Researcher: A methionine on one of the target's helices sits in the middle of this site, with charged residues around it. The target is a bacterial methylated-DNA--[protein]-cysteine S-methyltransferase, a DNA repair protein.

Target sequence: MQKPYSERPITSFQKRVAEAVKKIPRGETRTYQDVAEMIGQPFACRAVGNALNKNRNPNVPCHRVIRSDGSLGGYGMGGAEQKRRRLKEEGVDI

Starting nanobody: EVQLVESGGGVVQPGGSLRLSCVASRISIRNLIMAWYRQTPGNQRDWLATISDTGEAGYADSVKGRFTVSRDNAKNTVYLQMNSLRPEDTALYYCRDLINNYWGQGTLVTVSS

This is the structural model for those sequences.
Amino acid sequence: MQKPYSERPITSFQKRVAEAVKKIPRGETRTYQDVAEMIGQPFACRAVGNALNKNRNPNVPCHRVIRSDGSLGGYGMGGAEQKRRRLKEEGVDI
Amino acid sequence: EVQLVESGGGVVQPGGSLRLSCVASRISIRNLIMAWYRQTPGNQRDWLATISDTGEAGYADSVKGRFTVSRDNAKNTVYLQMNSLRPEDTALYYCRDLINNYWGQGTLVTVSS
């Protein structure tokens, strides 16, 4: 029998990405490649980006993950401008 | 000042084994995600293995089955056991704290007959 209660399945990949990103300290950034390496799947950099863009849990600090060239990349909770604002609030020089 | 110091590199024949150590000081590895990389001249550092704070490990295809990463939190040390070494494993080997983005200075492994 299926359990129709409030637990919503997310993929094991999405969960691993979220748990890794939660460990990034406030005021710091990591690249999508860094996160792929943190979860032990270095070829998954694009999939990491997709997982973070789908994230709507505010306790996962997706704004701290940027591209390797220093550009912001996407941000599923308000786009690049909101991402820049959150990083500036944390003292990141963008 | 936080330091990561790799050791255990050296010269070994093909098919041989080495164990690398990465000792952390002024930071506990207990809650860190740690990784090993290697670098040949003129190339970027290549990821080899990650070990999570709970001891779960992932490996690059080029080393899977031959290399094993482990941690000993009481000794504040991460290890890389390297078996069945090949000449293409010759490189400078680094450990990295992926949480705080600290790197060691590297230890050289040379595999040659």

How do the two meet?

Modeller: Every structure and binding outcome here is computed, and none is backed by experiment. Numbering runs sequentially along each chain, with no antibody scheme. The methionine is target M38, and binder I33, T50 and L98 pack against it. Binder D53 forms a salt bridge with target K23, and binder R96 with target D34 and E37. Framework Y37 and W47 also touch target E37. This design is our first reference.

Researcher: What do I99W and N101Q do together in CDR3?

Modeller: Predicted affinity is lower. In the reference, I99 lies against target K23 and its backbone hydrogen-bonds to target R30, which N101 only grazes. The variant has no reliable pose, and the loss can't be assigned to either edit.

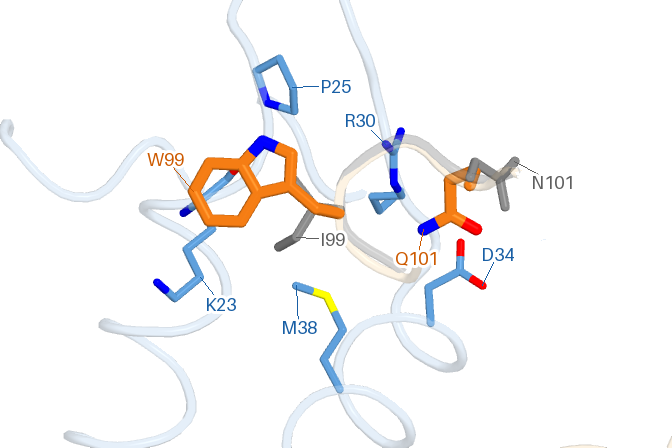
I99W and N101Q overlaid on the earlier pose near target K23, R30 and D34, with old side chains gray, new ones orange and target residues blue. Here and below, any dashes link polar atoms that lie close in one sampled model; the text goes by what most predictions agree on, which may be fewer bonds.

Researcher: And G58D in CDR2, with I99P?

Modeller: The pair is predicted to be harmful, and its placement is uncertain. Proline could distort the backbone that meets target R30, or aspartate could crowd target G40, which G58 just brushes.

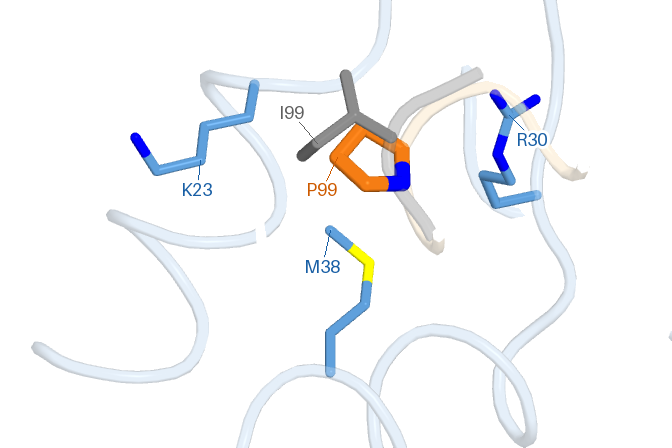
I99P overlaid on the earlier pose, near target K23, R30 and M38.

Researcher: What about S52W, in CDR2?

Modeller: Predicted binding is reduced. S52 has no stable contact to lose, yet the tryptophan variant finds no convincing pose. The contacts don't explain why.

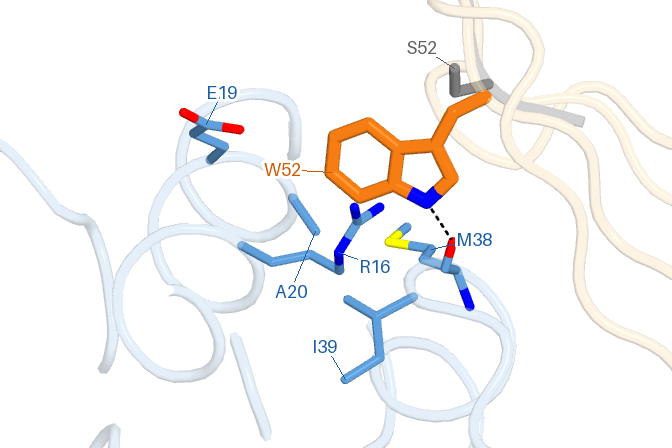
S52W with target R16, M38 and I39.

Researcher: How does T50I fare in the same loop?

Modeller: It is predicted to bind more weakly, without a dependable pose. T50 touches target M38 and hydrogen-bonds to the backbone of target E37. Isoleucine has no hydroxyl, and this design may be unable to make up for that.

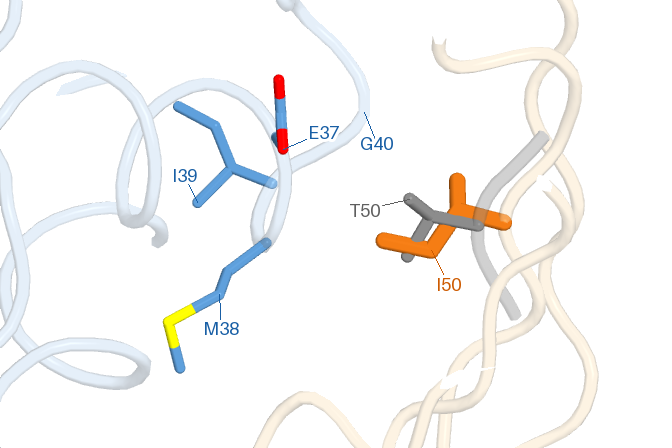
T50I with target E37 and M38.

Researcher: The next step pairs I33L in CDR1 with N101L.

Modeller: Predicted affinity is lower, and the pose is unresolved. Leucine branches differently from I33, which rests on target K23 and M38, and at 101 it puts a nonpolar group near target R30. Either could matter.

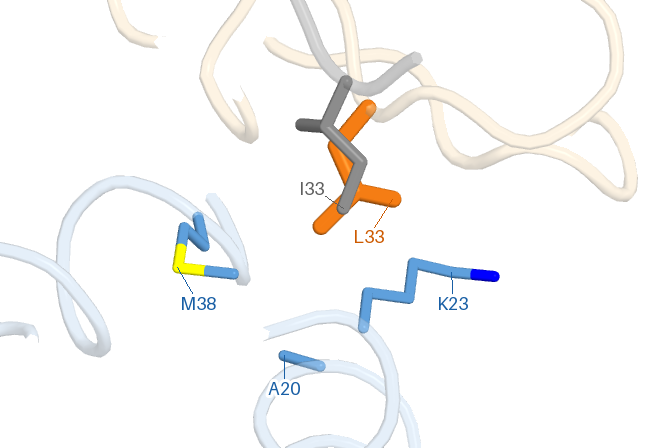
I33L with target A20, K23 and M38.

Researcher: What does I99Y do by itself?

Modeller: It is predicted to be harmful, with no trustworthy pose. Tyrosine, tryptophan and proline have all appeared in losing variants, so isoleucine's shape probably suits the spot by target K23 and R30, though only tyrosine is tested alone.

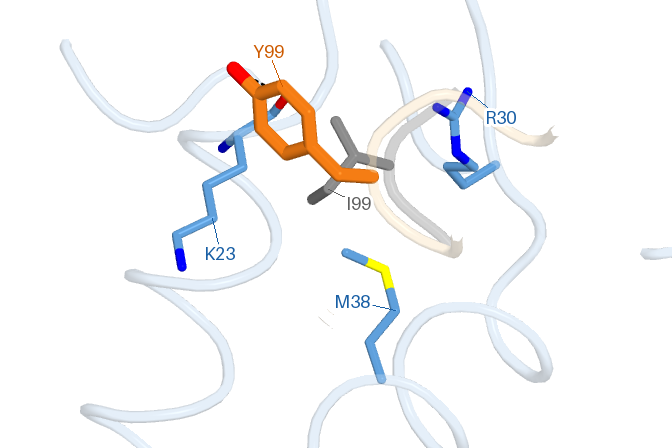
I99Y with target K23, R30 and M38.

Researcher: And I33Y combined with S52W?

Modeller: Predicted binding is improved, and the pair becomes the reference. Y33 keeps isoleucine's contacts with target K23 and M38 and also reaches target A20. W52, unlike serine, leans on target I39 and hydrogen-bonds to the M38 backbone. Since S52W alone loses ground, the tyrosine seems necessary for the gain.

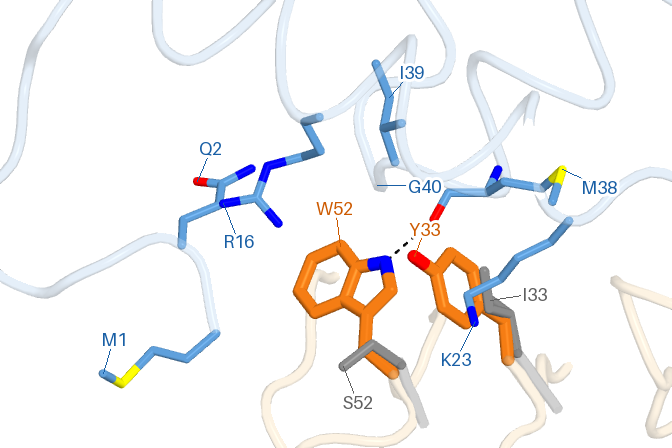
I33Y and S52W with target R16, K23, M38 and I39.

Researcher: What happens with N101Q on that reference?

Modeller: This variant is predicted to bind more tightly, so the edit stays. Glutamine is one methylene longer, apparently enough to turn a glancing touch into packing on target R30 and a hydrogen bond to target D34. Elsewhere, binder N31 gains a backbone hydrogen bond to target K23, W52 meets target R16, and binder E56 forms a salt bridge with R16.

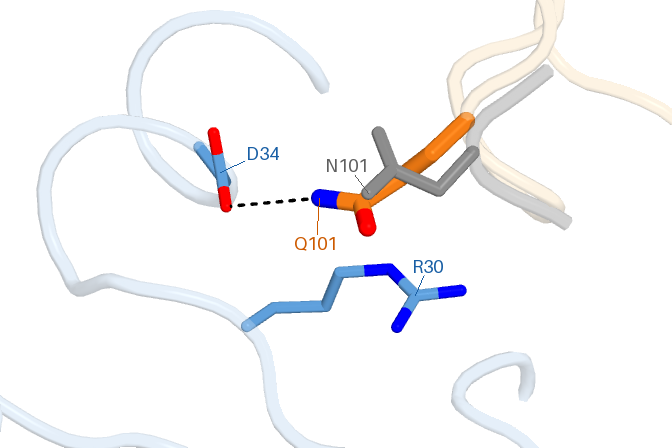
N101Q with target R30 and D34.

Researcher: Suppose Y33I restores the original residue.

Modeller: Predicted affinity is much lower. Isoleucine still touches target K23 and M38 but loses A20. Binder W52 picks up target E19 and A20, evidently without compensating. This isolates the tyrosine as a major contributor.

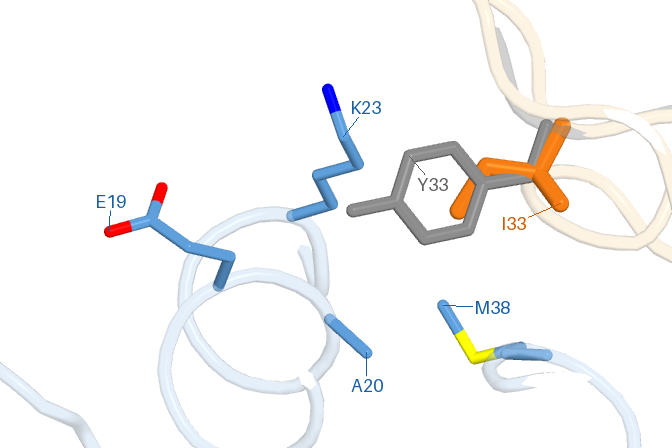
Y33I with target A20, K23 and M38.

Researcher: What about L98N with N100S, in CDR3?

Modeller: They are predicted to be very harmful, leaving no credible pose. L98 gives target M38 a hydrophobic partner, while N100 hardly reaches target R30. I suspect the polar residue at 98, but the edits aren't separated.

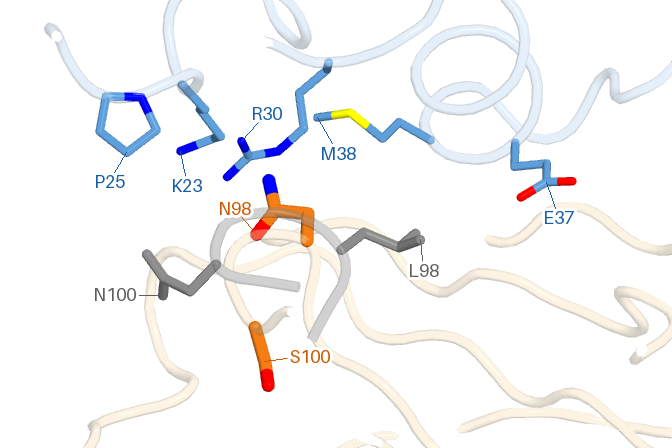
L98N and N100S overlaid on the earlier pose, near target R30 and M38.

Researcher: And Y33L with L98I?

Modeller: Predicted binding is sharply reduced, and the nanobody can't be placed with confidence. Both original residues touch target M38 and both replacements are hydrophobic, which suggests that shape matters as well as hydrophobicity.

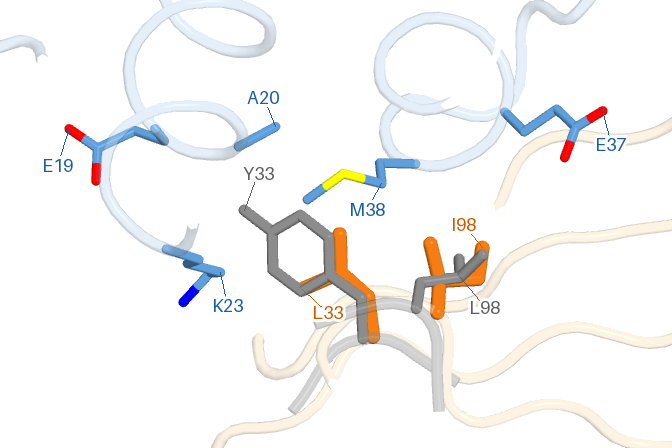
Y33L and L98I with target A20, K23 and M38.

Researcher: How does L98Y do alone?

Modeller: It is predicted to bind far more weakly, again with no settled pose. A rigid ring may not fit where leucine meets target M38. Taken with the asparagine and isoleucine variants, this points to a close fit for leucine.

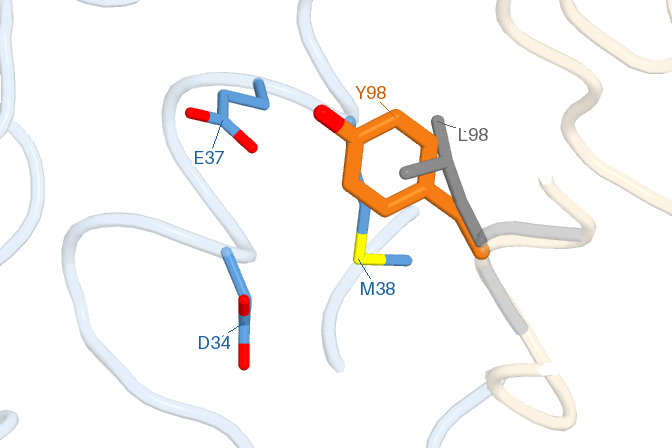
L98Y overlaid on the earlier pose, near target D34, E37 and M38.

Researcher: What does W52T do?

Modeller: It is predicted to be harmless, with no clear gain, so the reference keeps W52. Threonine gives up the packing on target R16 and I39 and the hydrogen bond to the M38 backbone, and binder E56 loses its salt bridge. Those contacts seem to add little in this design.

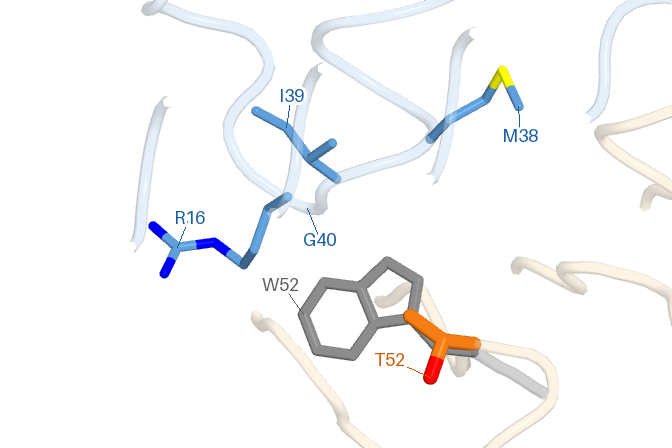
W52T with target R16, M38 and I39.

Researcher: And Y33V?

Modeller: Predicted affinity is far lower, and no firm pose emerges. Valine is presumably too short to span target A20, K23 and M38 as tyrosine does.

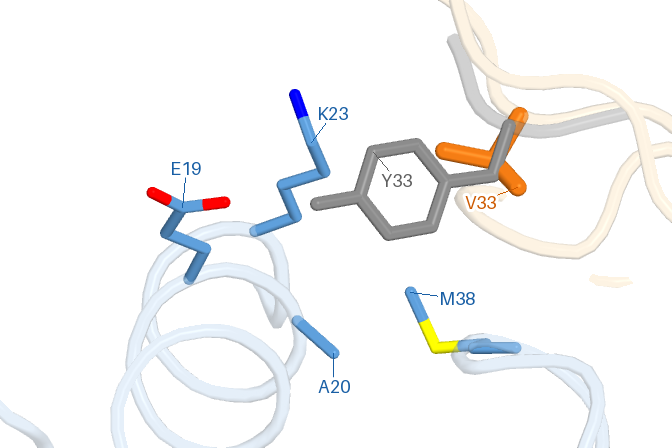
Y33V with target A20, K23 and M38.

Researcher: What does T50I do on the present reference?

Modeller: Predicted binding is greatly improved, making this the new reference. Here T50 only hydrogen-bonds to the backbone of target E37, whereas I50 packs against target M38. Binder W47 takes up a hydrogen bond to that backbone and W52 reaches target G40, though N31 loses its bond to target K23.

The same edit is predicted to be harmful in the starting design. Perhaps Y33, W52 and Q101 now steady the interface enough to trade a hydroxyl for hydrophobic packing.

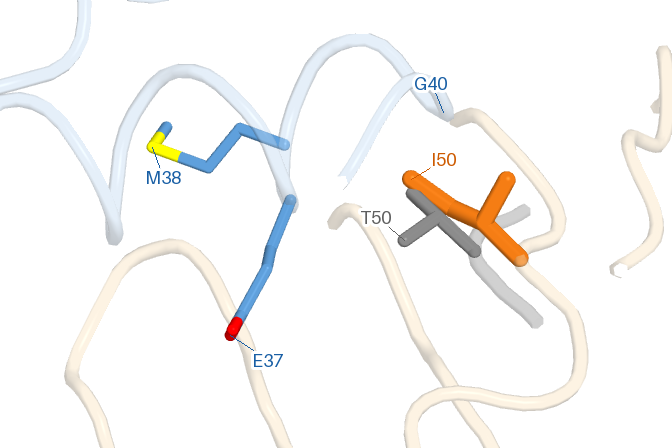
T50I with target E37, M38 and G40.

Researcher: What about Y33I together with W52Y?

Modeller: The pair is predicted to bind more weakly. Y52 hydrogen-bonds to the backbone of target M38, I39 and G40, but no longer packs on R16 or G40, and I33 retains only target K23. Binder I50 gains target G40 and binder R96 regains a salt bridge to target D34. However, the salt bridges of binder D53 and E56 go, as does Q101's hydrogen bond. Losing Y33 is the likelier cause, given its cost alone.

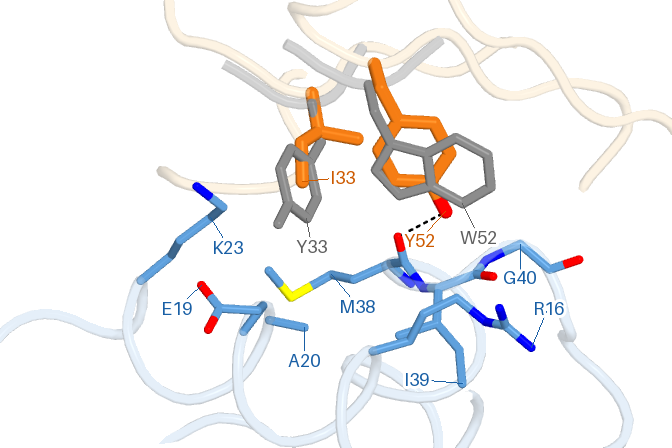
Y33I and W52Y with target A20, K23, M38, I39 and G40.

Researcher: And Y33H?

Modeller: It is predicted to be very harmful. Histidine keeps target K23 but misses A20 and M38. Binder W52 and E56 lose target R16, and R96 pairs with target D34 while Q101 loses its hydrogen bond there. A smaller, more polar ring seems unable to cover tyrosine's patch.

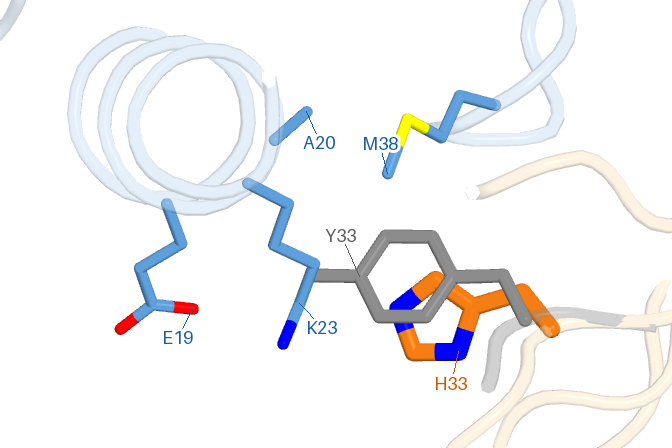
Y33H with target A20, K23 and M38.

Researcher: What does E56D do in CDR2?

Modeller: Predicted binding is essentially unchanged, and the reference keeps E56. The shorter aspartate loses the salt bridge to target R16 and finds no other lasting contact. As with W52T, that bridge looks dispensable, perhaps because it is exposed to water.

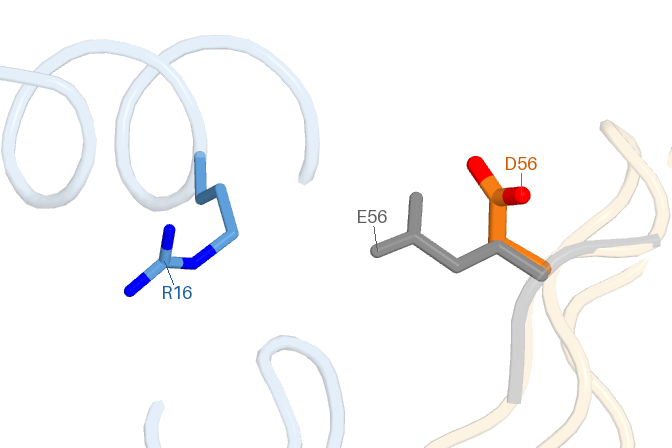
E56D with target R16.

Researcher: Which design comes out best overall?

Modeller: The one carrying I33Y, T50I, S52W and N101Q. Its predicted affinity is much higher than the starting design's, and its modelled interface is confident.

Final sequence: EVQLVESGGGVVQPGGSLRLSCVASRISIRNLYMAWYRQTPGNQRDWLAIIWDTGEAGYADSVKGRFTVSRDNAKNTVYLQMNSLRPEDTALYYCRDLINQYWGQGTLVTVSS

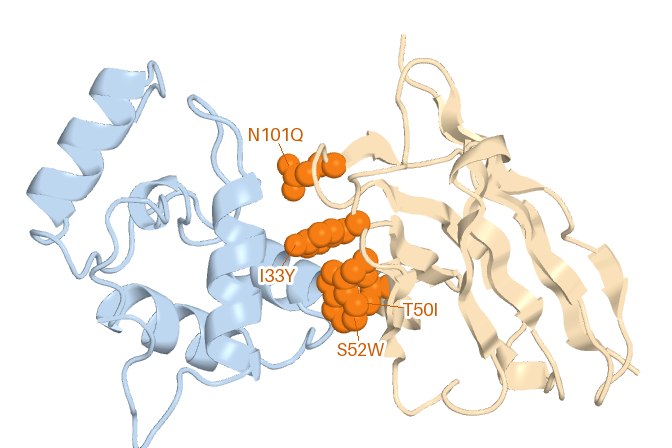
The whole final complex, with the target pale blue, the binder pale orange and side chains that differ from the start as orange spheres.

Researcher: So what does this target want from a binder?

Modeller: The predictions favor a close hydrophobic fit around target M38: tyrosine at binder 33, which also covers target A20 and K23, leucine at 98, and isoleucine at 50 once the other retained edits are present. Beside that core, they favor isoleucine at 99 against target K23, and glutamine at 101 to reach target R30 and D34.

Binder Y37, W47 and R96 engage target E37, and binder D53 pairs with target K23, though no step tests them. Positions 52 and 56 look more tolerant, accepting threonine and aspartate respectively.

The predictions argue against smaller residues at 33, aromatic rings at 98 or 99, and assuming that an edit behaves the same way in every design.